Nanobody design against a Bacillus DUF1036 domain-containing protein

The target is a DUF1036 domain-containing protein from Bacillus, with this sequence: MAVFFLNNSGLHVKVAFGHPDDNCGMNGWRVLGWRFVPRFTRVQLWEHSAKNRGFVYYAEVPNTNTNWGGTDTSNYIPSSDFNRCWSETPGPDDRRVGFKFLTSREDDFEIKIE

The starting nanobody, numbered sequentially along its chain, is: QVQLVESGGGSVQAGGSLRLSCAASGSTFNIFYIGWFRQAPGKEREGVAALLMPFAITYYADSVKGRFTVSLDNAKNTVYLQMNSLKPEDTALYYCAALGRYTDEALRAEDYDYWGQGTQVTVSA

Backbone model:
Amino acid sequence: MAVFFLNNSGLHVKVAFGHPDDNCGMNGWRVLGWRFVPRFTRVQLWEHSAKNRGFVYYAEVPNTNTNWGGTDTSNYIPSSDFNRCWSETPGPDDRRVGFKFLTSREDDFEIKIE
Amino acid sequence: QVQLVESGGGSVQAGGSLRLSCAASGSTFNIFYIGWFRQAPGKEREGVAALLMPFAITYYADSVKGRFTVSLDNAKNTVYLQMNSLKPEDTALYYCAALGRYTDEALRAEDYDYWGQGTQVTVSA
């Protein structure tokens, strides 16, 4: 039971990932990054059941304007590695990125970029 | 348990506006969606609009897109439905409801766990 990220883009990326987390309060979410995902590689992002849960992601090619995400929601996130609650106040150097929201009906879930 | 109380209903002429409020109290923190539903006489309850609270993602029925706007006031634990350009066919009993799980079908009434008492909206020609 896990959430995977498949990088099928041919480019090396880093990923910011958000998942439900009760330690972030009720209806709380955790967002963390940066997970480096080499081209044509599948990695495990989260070792829990994805069943009836939602997730968000943003991915980019480091030091470029190439990215994957969306307009479903946004947050400010740092350029360095981070692990925090979605609701935490942004730092002064955080940048706003757009996340894509996905849901799963199954225990295993795969986020794929191409 | 969550408690939902609607207010703001009333009578208005076609083309007018109303703002409905849904105040949530109690155990609101397990609630992921607040949805607005309506039921006209002789018809089934239908989804109107919904909000995914953590992310402010909104969903609208096609019949109300561009006329209705759902929003959240986090400080008051209140979800609003701003209804503009009202039509006689918008006449219905409007309910707010809460859903405690994620779904791709945010406007499906049978999935919602908690319901308010309803507030009447009447739009005259």
């Amino acid at each position: 039971m896990a959430v995977f990220f498949l990088n099928n883009s041919g480019l090396h990326v880093k990923v910011a990932f958000g998942h439900p987390d009760d330690n972030c309060g009720m209806n709380g979410w955790r967002v963390l990054g940066w997970r480096f995902v080499p081209r044509f590689t599948r990695v495990q992002l989260w070792e829990h059941s994805a069943k009836n849960r939602g997730f968000v992601y943003y991915a980019e090619v480091p030091n470029t304007n190439t990215n994957w995400g969306g307009t479903d929601t946004s947050n400010y996130i740092p350029s360095s590695d981070f692990n925090r609650c979605w609701s935490e106040t942004p730092g002064p150097d955080d940048r706003r990125v757009g996340f894509k929201f996905l849901t799963s009906r199954e225990d295993d879930f795969e986020i794929k970029i191409e | 348990q969550v408690q939902l109380v609607e207010s703001g209903g009333g009578s208005v002429q076609a083309g007018g506006s109303l703002r409905l409020s849904c105040a949530a109290s109690g155990s609101t923190f397990n609630i992921f969606y607040i949805g607005w539903f309506r039921q006209a006489p002789g018809k089934e309850r239908e989804g109107v609009a919904a909000l995914l609270m953590p992310f402010a993602i909104t969903y609208y029925a096609d019949s109300v897109k561009g006329r209705f706007t759902v929003s959240l006031d986090n400080a008051k634990n209140t979800v609003y439905l701003q209804m503009n350009s009202l039509k006689p066919e918008d006449t219905a009993l409007y309910y707010c409801a809460a859903l405690g799980r994620y779904t791709d079908e945010a406007l499906r009434a049978e999935d919602y766990d908690y319901w308010g008492q309803g507030t009447q909206v009447t739009v005259s020609a």

All structures and outcomes here are computed predictions, not measurements.

We begin with M53->L in the binder's CDR2, which ranks about level with the starting design. That design has no reliably placed binding mode, and the leucine finds no lasting contact with the target. The starting design remains the parent, our running best.

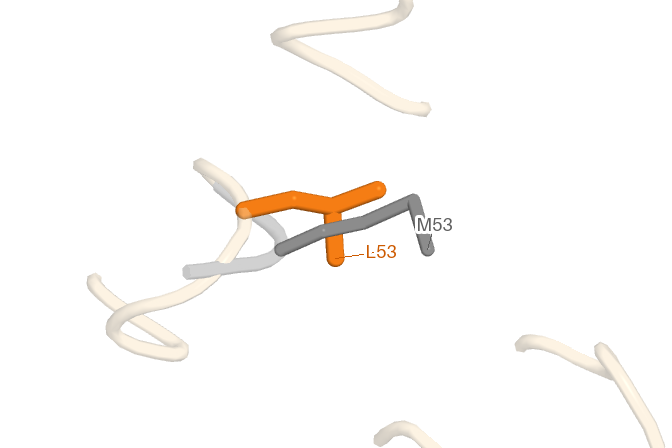
Binder M53->L, with no target residue near enough to draw; close-ups show the old side chain in gray, the new in orange and target residues in blue. Only one of the repeated predictions is pictured each time, with dashes for its possible hydrogen bonds; some don't hold up in repeat predictions, and the text doesn't count them.

Next, N30->R in CDR1 scores above the parent. The model now places the binder on the target, with the arginine just grazing target N27. A long, charged side chain may suit this polar loop, though so light a touch hardly explains the gain. This mutant becomes the parent.

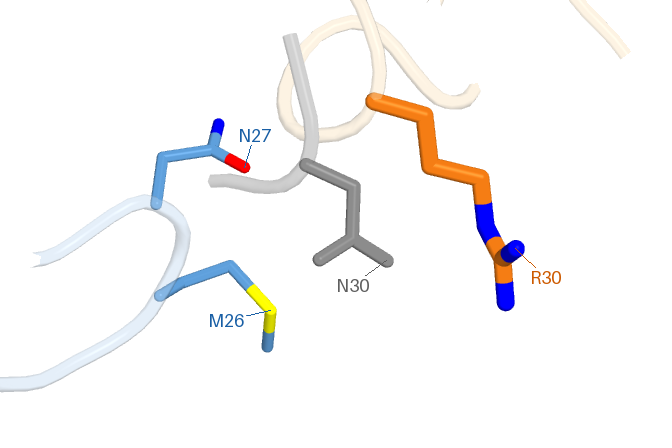
Binder N30->R beside target M26 and N27.

The CDR2 replacement F55->S ranks far worse. In the parent, the phenylalanine lies against target W29, V56, T73, W86 and F101, a largely aromatic, hydrophobic patch. With serine, the complex can no longer be modelled reliably, presumably because a small polar group cannot cover that surface.

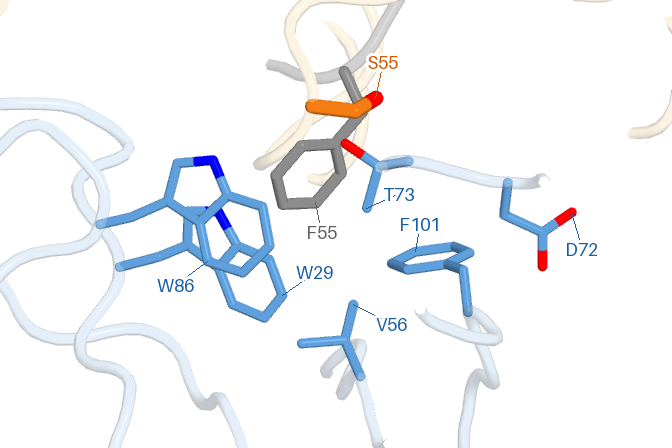
Binder F55->S among target W29, V56, D72, T73, W86 and F101.

Pairing I31->L in CDR1 with F55->S is computed to be strongly unfavorable. Binder I31 only brushes target N27 in the parent, and the mutant has no dependable placement. Since the serine causes a large drop on its own, we learn little about the leucine except that it offers no rescue.

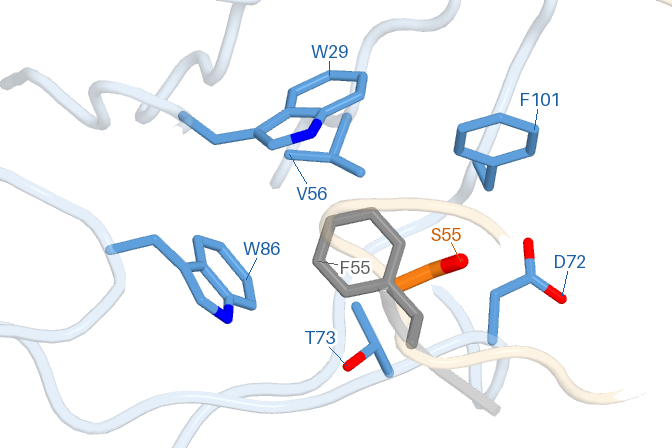
Binder F55->S, from the mutant with I31->L, among target W29, V56, D72, T73, W86 and F101.

With I31->A and F55->W together, the design scores far below the parent. Again the binding mode becomes uncertain. Tryptophan is aromatic but may be too bulky for the space around target W29 and W86. Alanine also strips most of the side chain from binder position 31, so we cannot divide the blame.

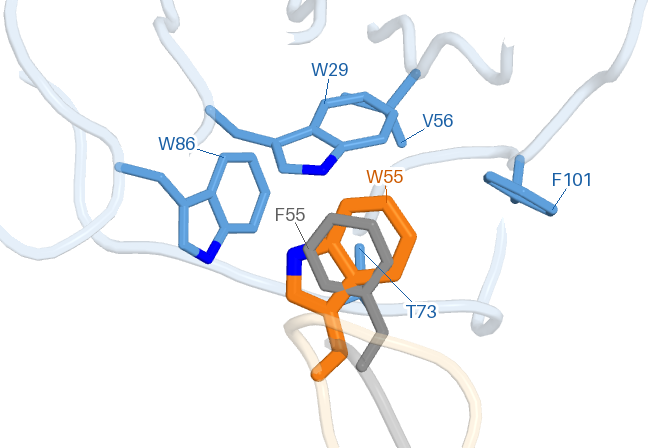
Binder F55->W near target W29, V56, T73, W86 and F101.

Now take F29->I in CDR1 with D104->N in CDR3, a mutant that ranks worse. In the parent, binder F29 rests on target M26, while binder D104 makes a backbone hydrogen bond to target T103 and a salt bridge with target R105. The mutant finds no settled position. Losing either the ring against methionine or the charge against arginine could be responsible.

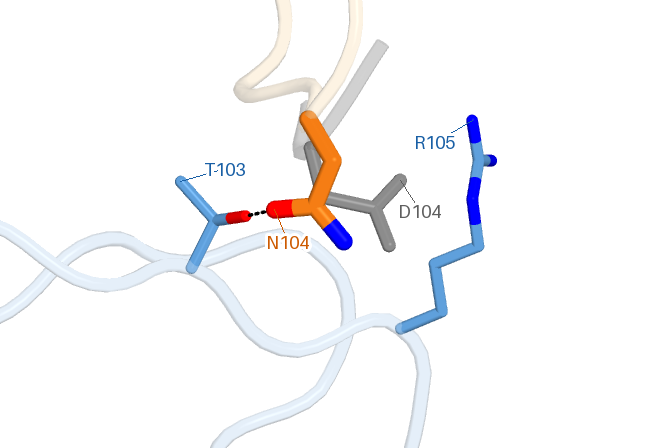
Binder D104->N next to target T103 and R105.

Combining M53->L with D111->Q in CDR3 is computed to be favorable. Neither position holds a steady contact before or after. Elsewhere, binder Y102 gains a backbone-to-backbone hydrogen bond with target N52, and binder R108 no longer sits near the similarly charged target R105. The benefit may therefore be indirect, through the way CDR3 settles. Leucine alone made no difference, but that was in a different parent, so neither replacement gets sole credit. Both are carried forward.

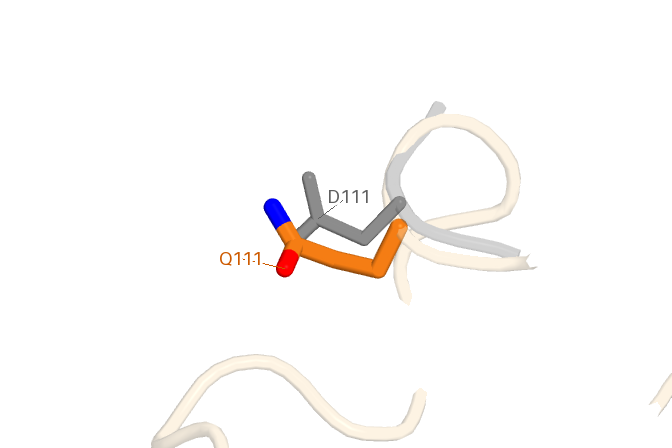
Binder D111->Q, with no target residue within drawing range.

Back in CDR1, I31->V ranks far worse than this new parent. Both isoleucine and valine make a backbone hydrogen bond to target N27, so the contacts do not explain the drop. Perhaps the isoleucine side chain helps support the loop's shape.

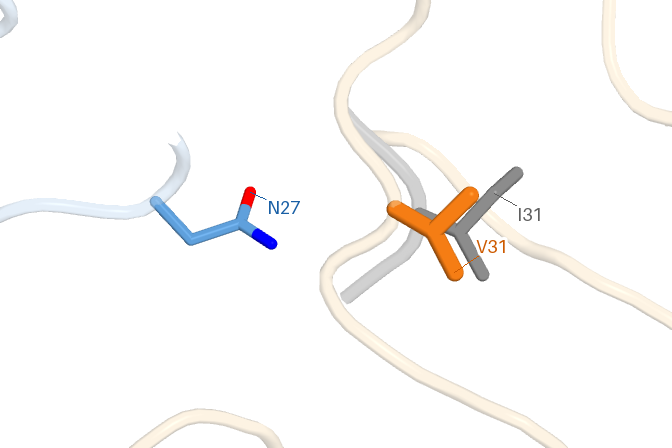
Binder I31->V beside target N27.

The mutant carrying F29->Y and, in CDR2, Y59->L scores well below the parent, a large loss. Binder F29 had leaned on target M26, and binder Y59 had lightly touched target F101; now the complex is poorly defined. One replacement adds a hydroxyl at a hydrophobic contact and the other removes a ring, and either could matter.

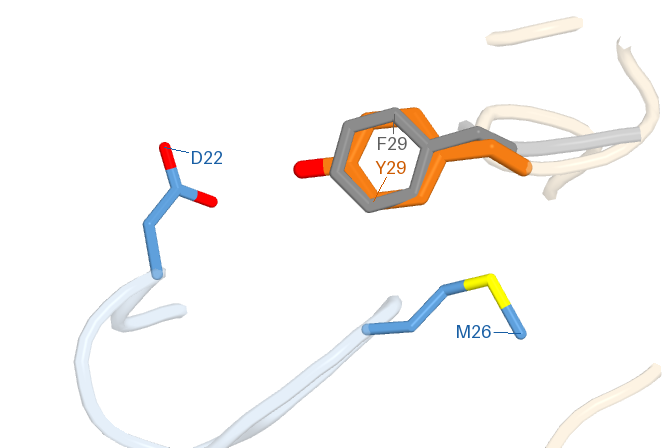
Binder F29->Y near target D22 and M26, with the mutant laid onto the parent's pose.

Two CDR2 replacements, I57->P and Y59->F, are together computed to be highly unfavorable. In the parent, binder I57 nestles against target D72 and F101, with binder Y59 at the fringe of that same phenylalanine. The mutant cannot be placed with confidence. Proline restricts the backbone and removes its amide hydrogen, which makes it a plausible cause, but the lost tyrosine hydroxyl is not tested separately.

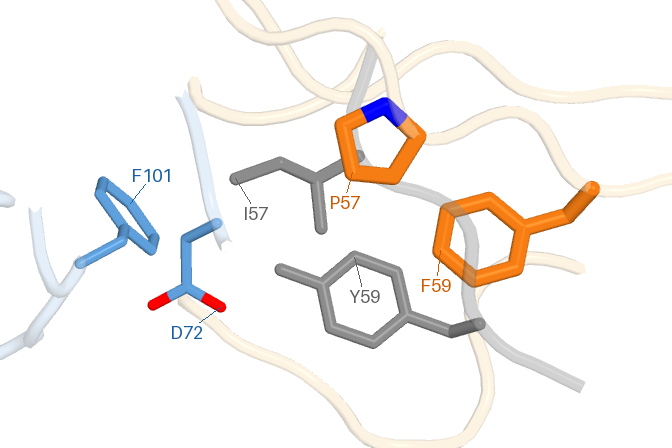
Binder I57->P and Y59->F with target D72 and F101.

In CDR3, R101->I ranks far better. Arginine and isoleucine both sit against target N52, so the contact partner does not account for the gain. We might infer that a compact, uncharged side chain is easier to bury here, or that its branching steadies the backbone next to binder Y102. We adopt this mutant as the parent.

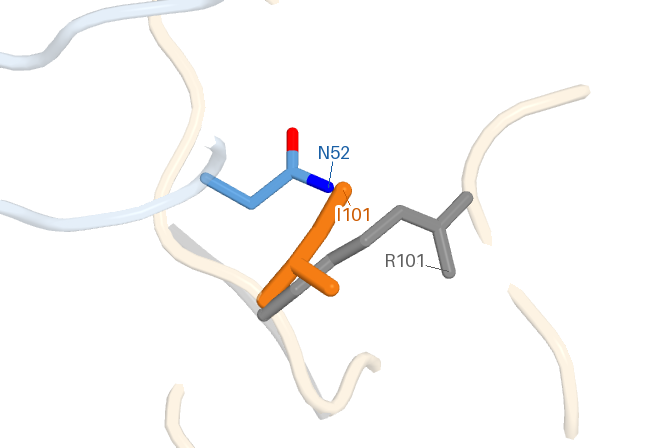
Binder R101->I against target N52.

One position along, Y102->N scores far below the parent. The tyrosine fits against target P20, W29, R53, G54 and F101, hydrogen-bonds to W29, and pairs its backbone with that of target N52. With asparagine, no trustworthy binding mode remains. Asparagine can form hydrogen bonds, but it probably lacks the reach and the broad ring face this site calls for.

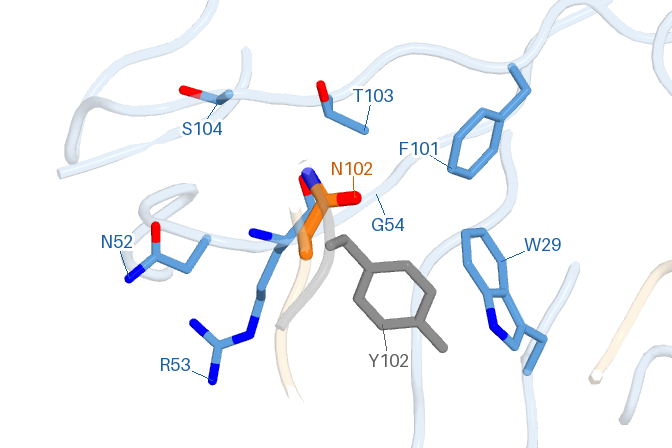
Binder Y102->N, laid onto the parent's pose, with target W29, N52, R53, G54, F101, T103 and S104.

Binder T103->I is computed to be very unfavorable. Old and new side chains alike only skim the target's own T103, and the changes appear among the neighbors. Binder D104 gains a hydrogen bond to target T103 but loses its salt bridge with target R105, while binder E105 loses both its salt bridge and its packing with that arginine. This suggests that the threonine helps position the acidic stretch of CDR3.

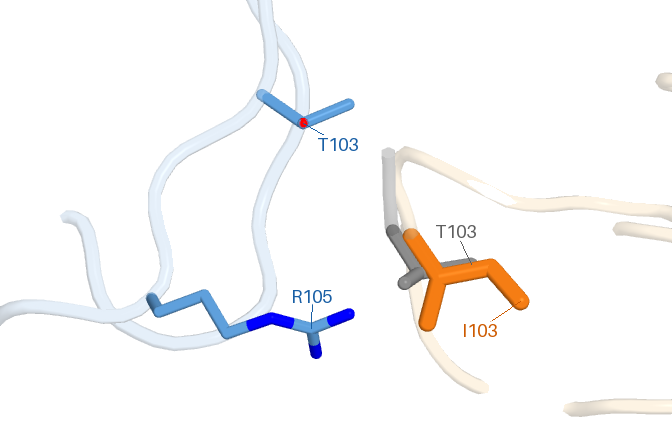
Binder T103->I near target T103 and R105.

At the same binder position, T103->V also ranks far worse. The light touch on target T103 persists and binder D104 again gains a hydrogen bond to it. Binder E105 stops packing against target R105, though no salt bridge is lost. Valine is nearly threonine's size, so the likelier common cause is the missing hydroxyl rather than added bulk.

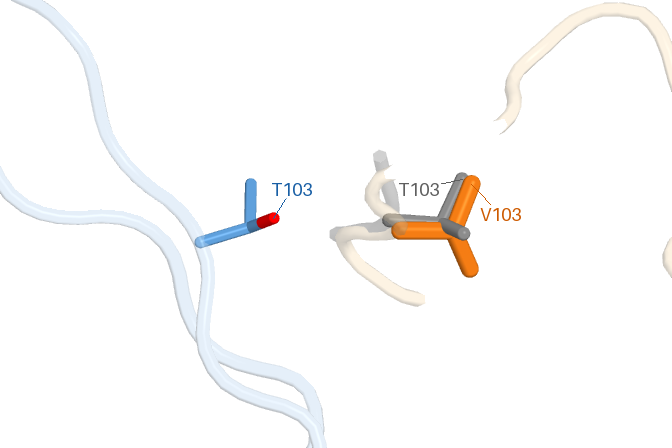
Binder T103->V beside target T103.

Making I101->T and Y102->W together puts the score far below the parent's. The binding mode turns uncertain, leaving no dependable counterpart to the isoleucine's contact with target N52 or the tyrosine's packing and hydrogen bonds. Threonine is more polar than isoleucine, and tryptophan is larger than tyrosine and lacks its hydroxyl; either change could be at fault.

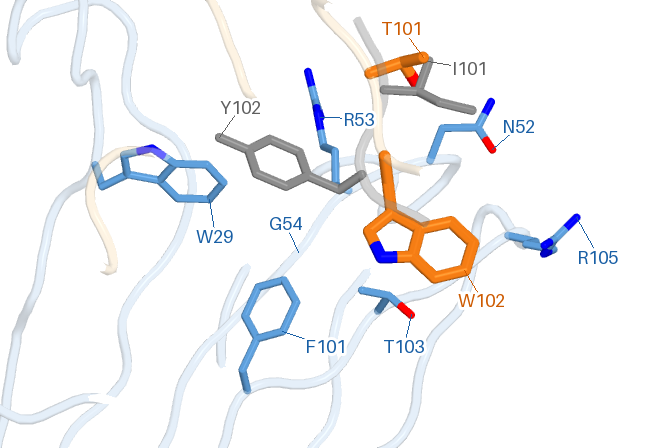
Binder I101->T and Y102->W with target W29, N52, R53, G54, F101, T103 and R105.

On its own, I101->E is computed to be strongly unfavorable. Where isoleucine lay against target N52, glutamate leaves the binder without a reliable placement. Arginine also ranks far below isoleucine, so this position seems to prefer a hydrophobic side chain to a charge of either sign.

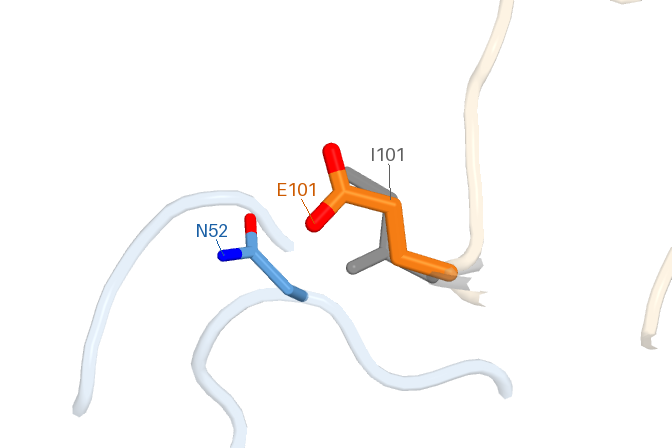
Binder I101->E next to target N52.

The best design overall carries N30->R, M53->L, R101->I and D111->Q. It ranks far better than the start, and its interface is predicted with confidence. Its sequence is: QVQLVESGGGSVQAGGSLRLSCAASGSTFRIFYIGWFRQAPGKEREGVAALLLPFAITYYADSVKGRFTVSLDNAKNTVYLQMNSLKPEDTALYYCAALGIYTDEALRAEQYDYWGQGTQVTVSA

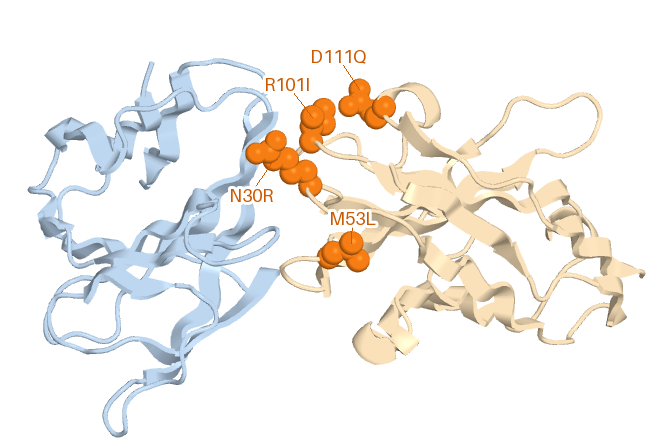
The final complex, with the target in pale blue, the binder in pale orange and side chains that differ from the start as orange spheres.

So what does this target want? The predictions favor two aromatic anchors on the binder: phenylalanine at 55, on the patch around target W29, W86 and F101, and tyrosine at 102, which both packs on and hydrogen-bonds to target W29. Binder L52, P54 and I57 add nonpolar contact around them. In CDR3, the models prefer isoleucine at 101 against target N52 and threonine at 103, and they place the acidic D104 and E105 in salt bridges with target R105.

In CDR1, the favored design has F29 on target M26, I31 and F32 at target N27, and an arginine at 30 that, in the final model, forms a salt bridge with target D22. Binder L53 and Q111 are supported only as a pair, with no steady contact of their own.

The predictions argue against small polar residues at either anchor, a charge at binder 101, hydrophobic substitutes at 103, and shortening I31 to valine. Tryptophan at the anchors and changes at binder 29, 57, 59 and 104 fare poorly too, but only in combinations, so those warnings are less certain.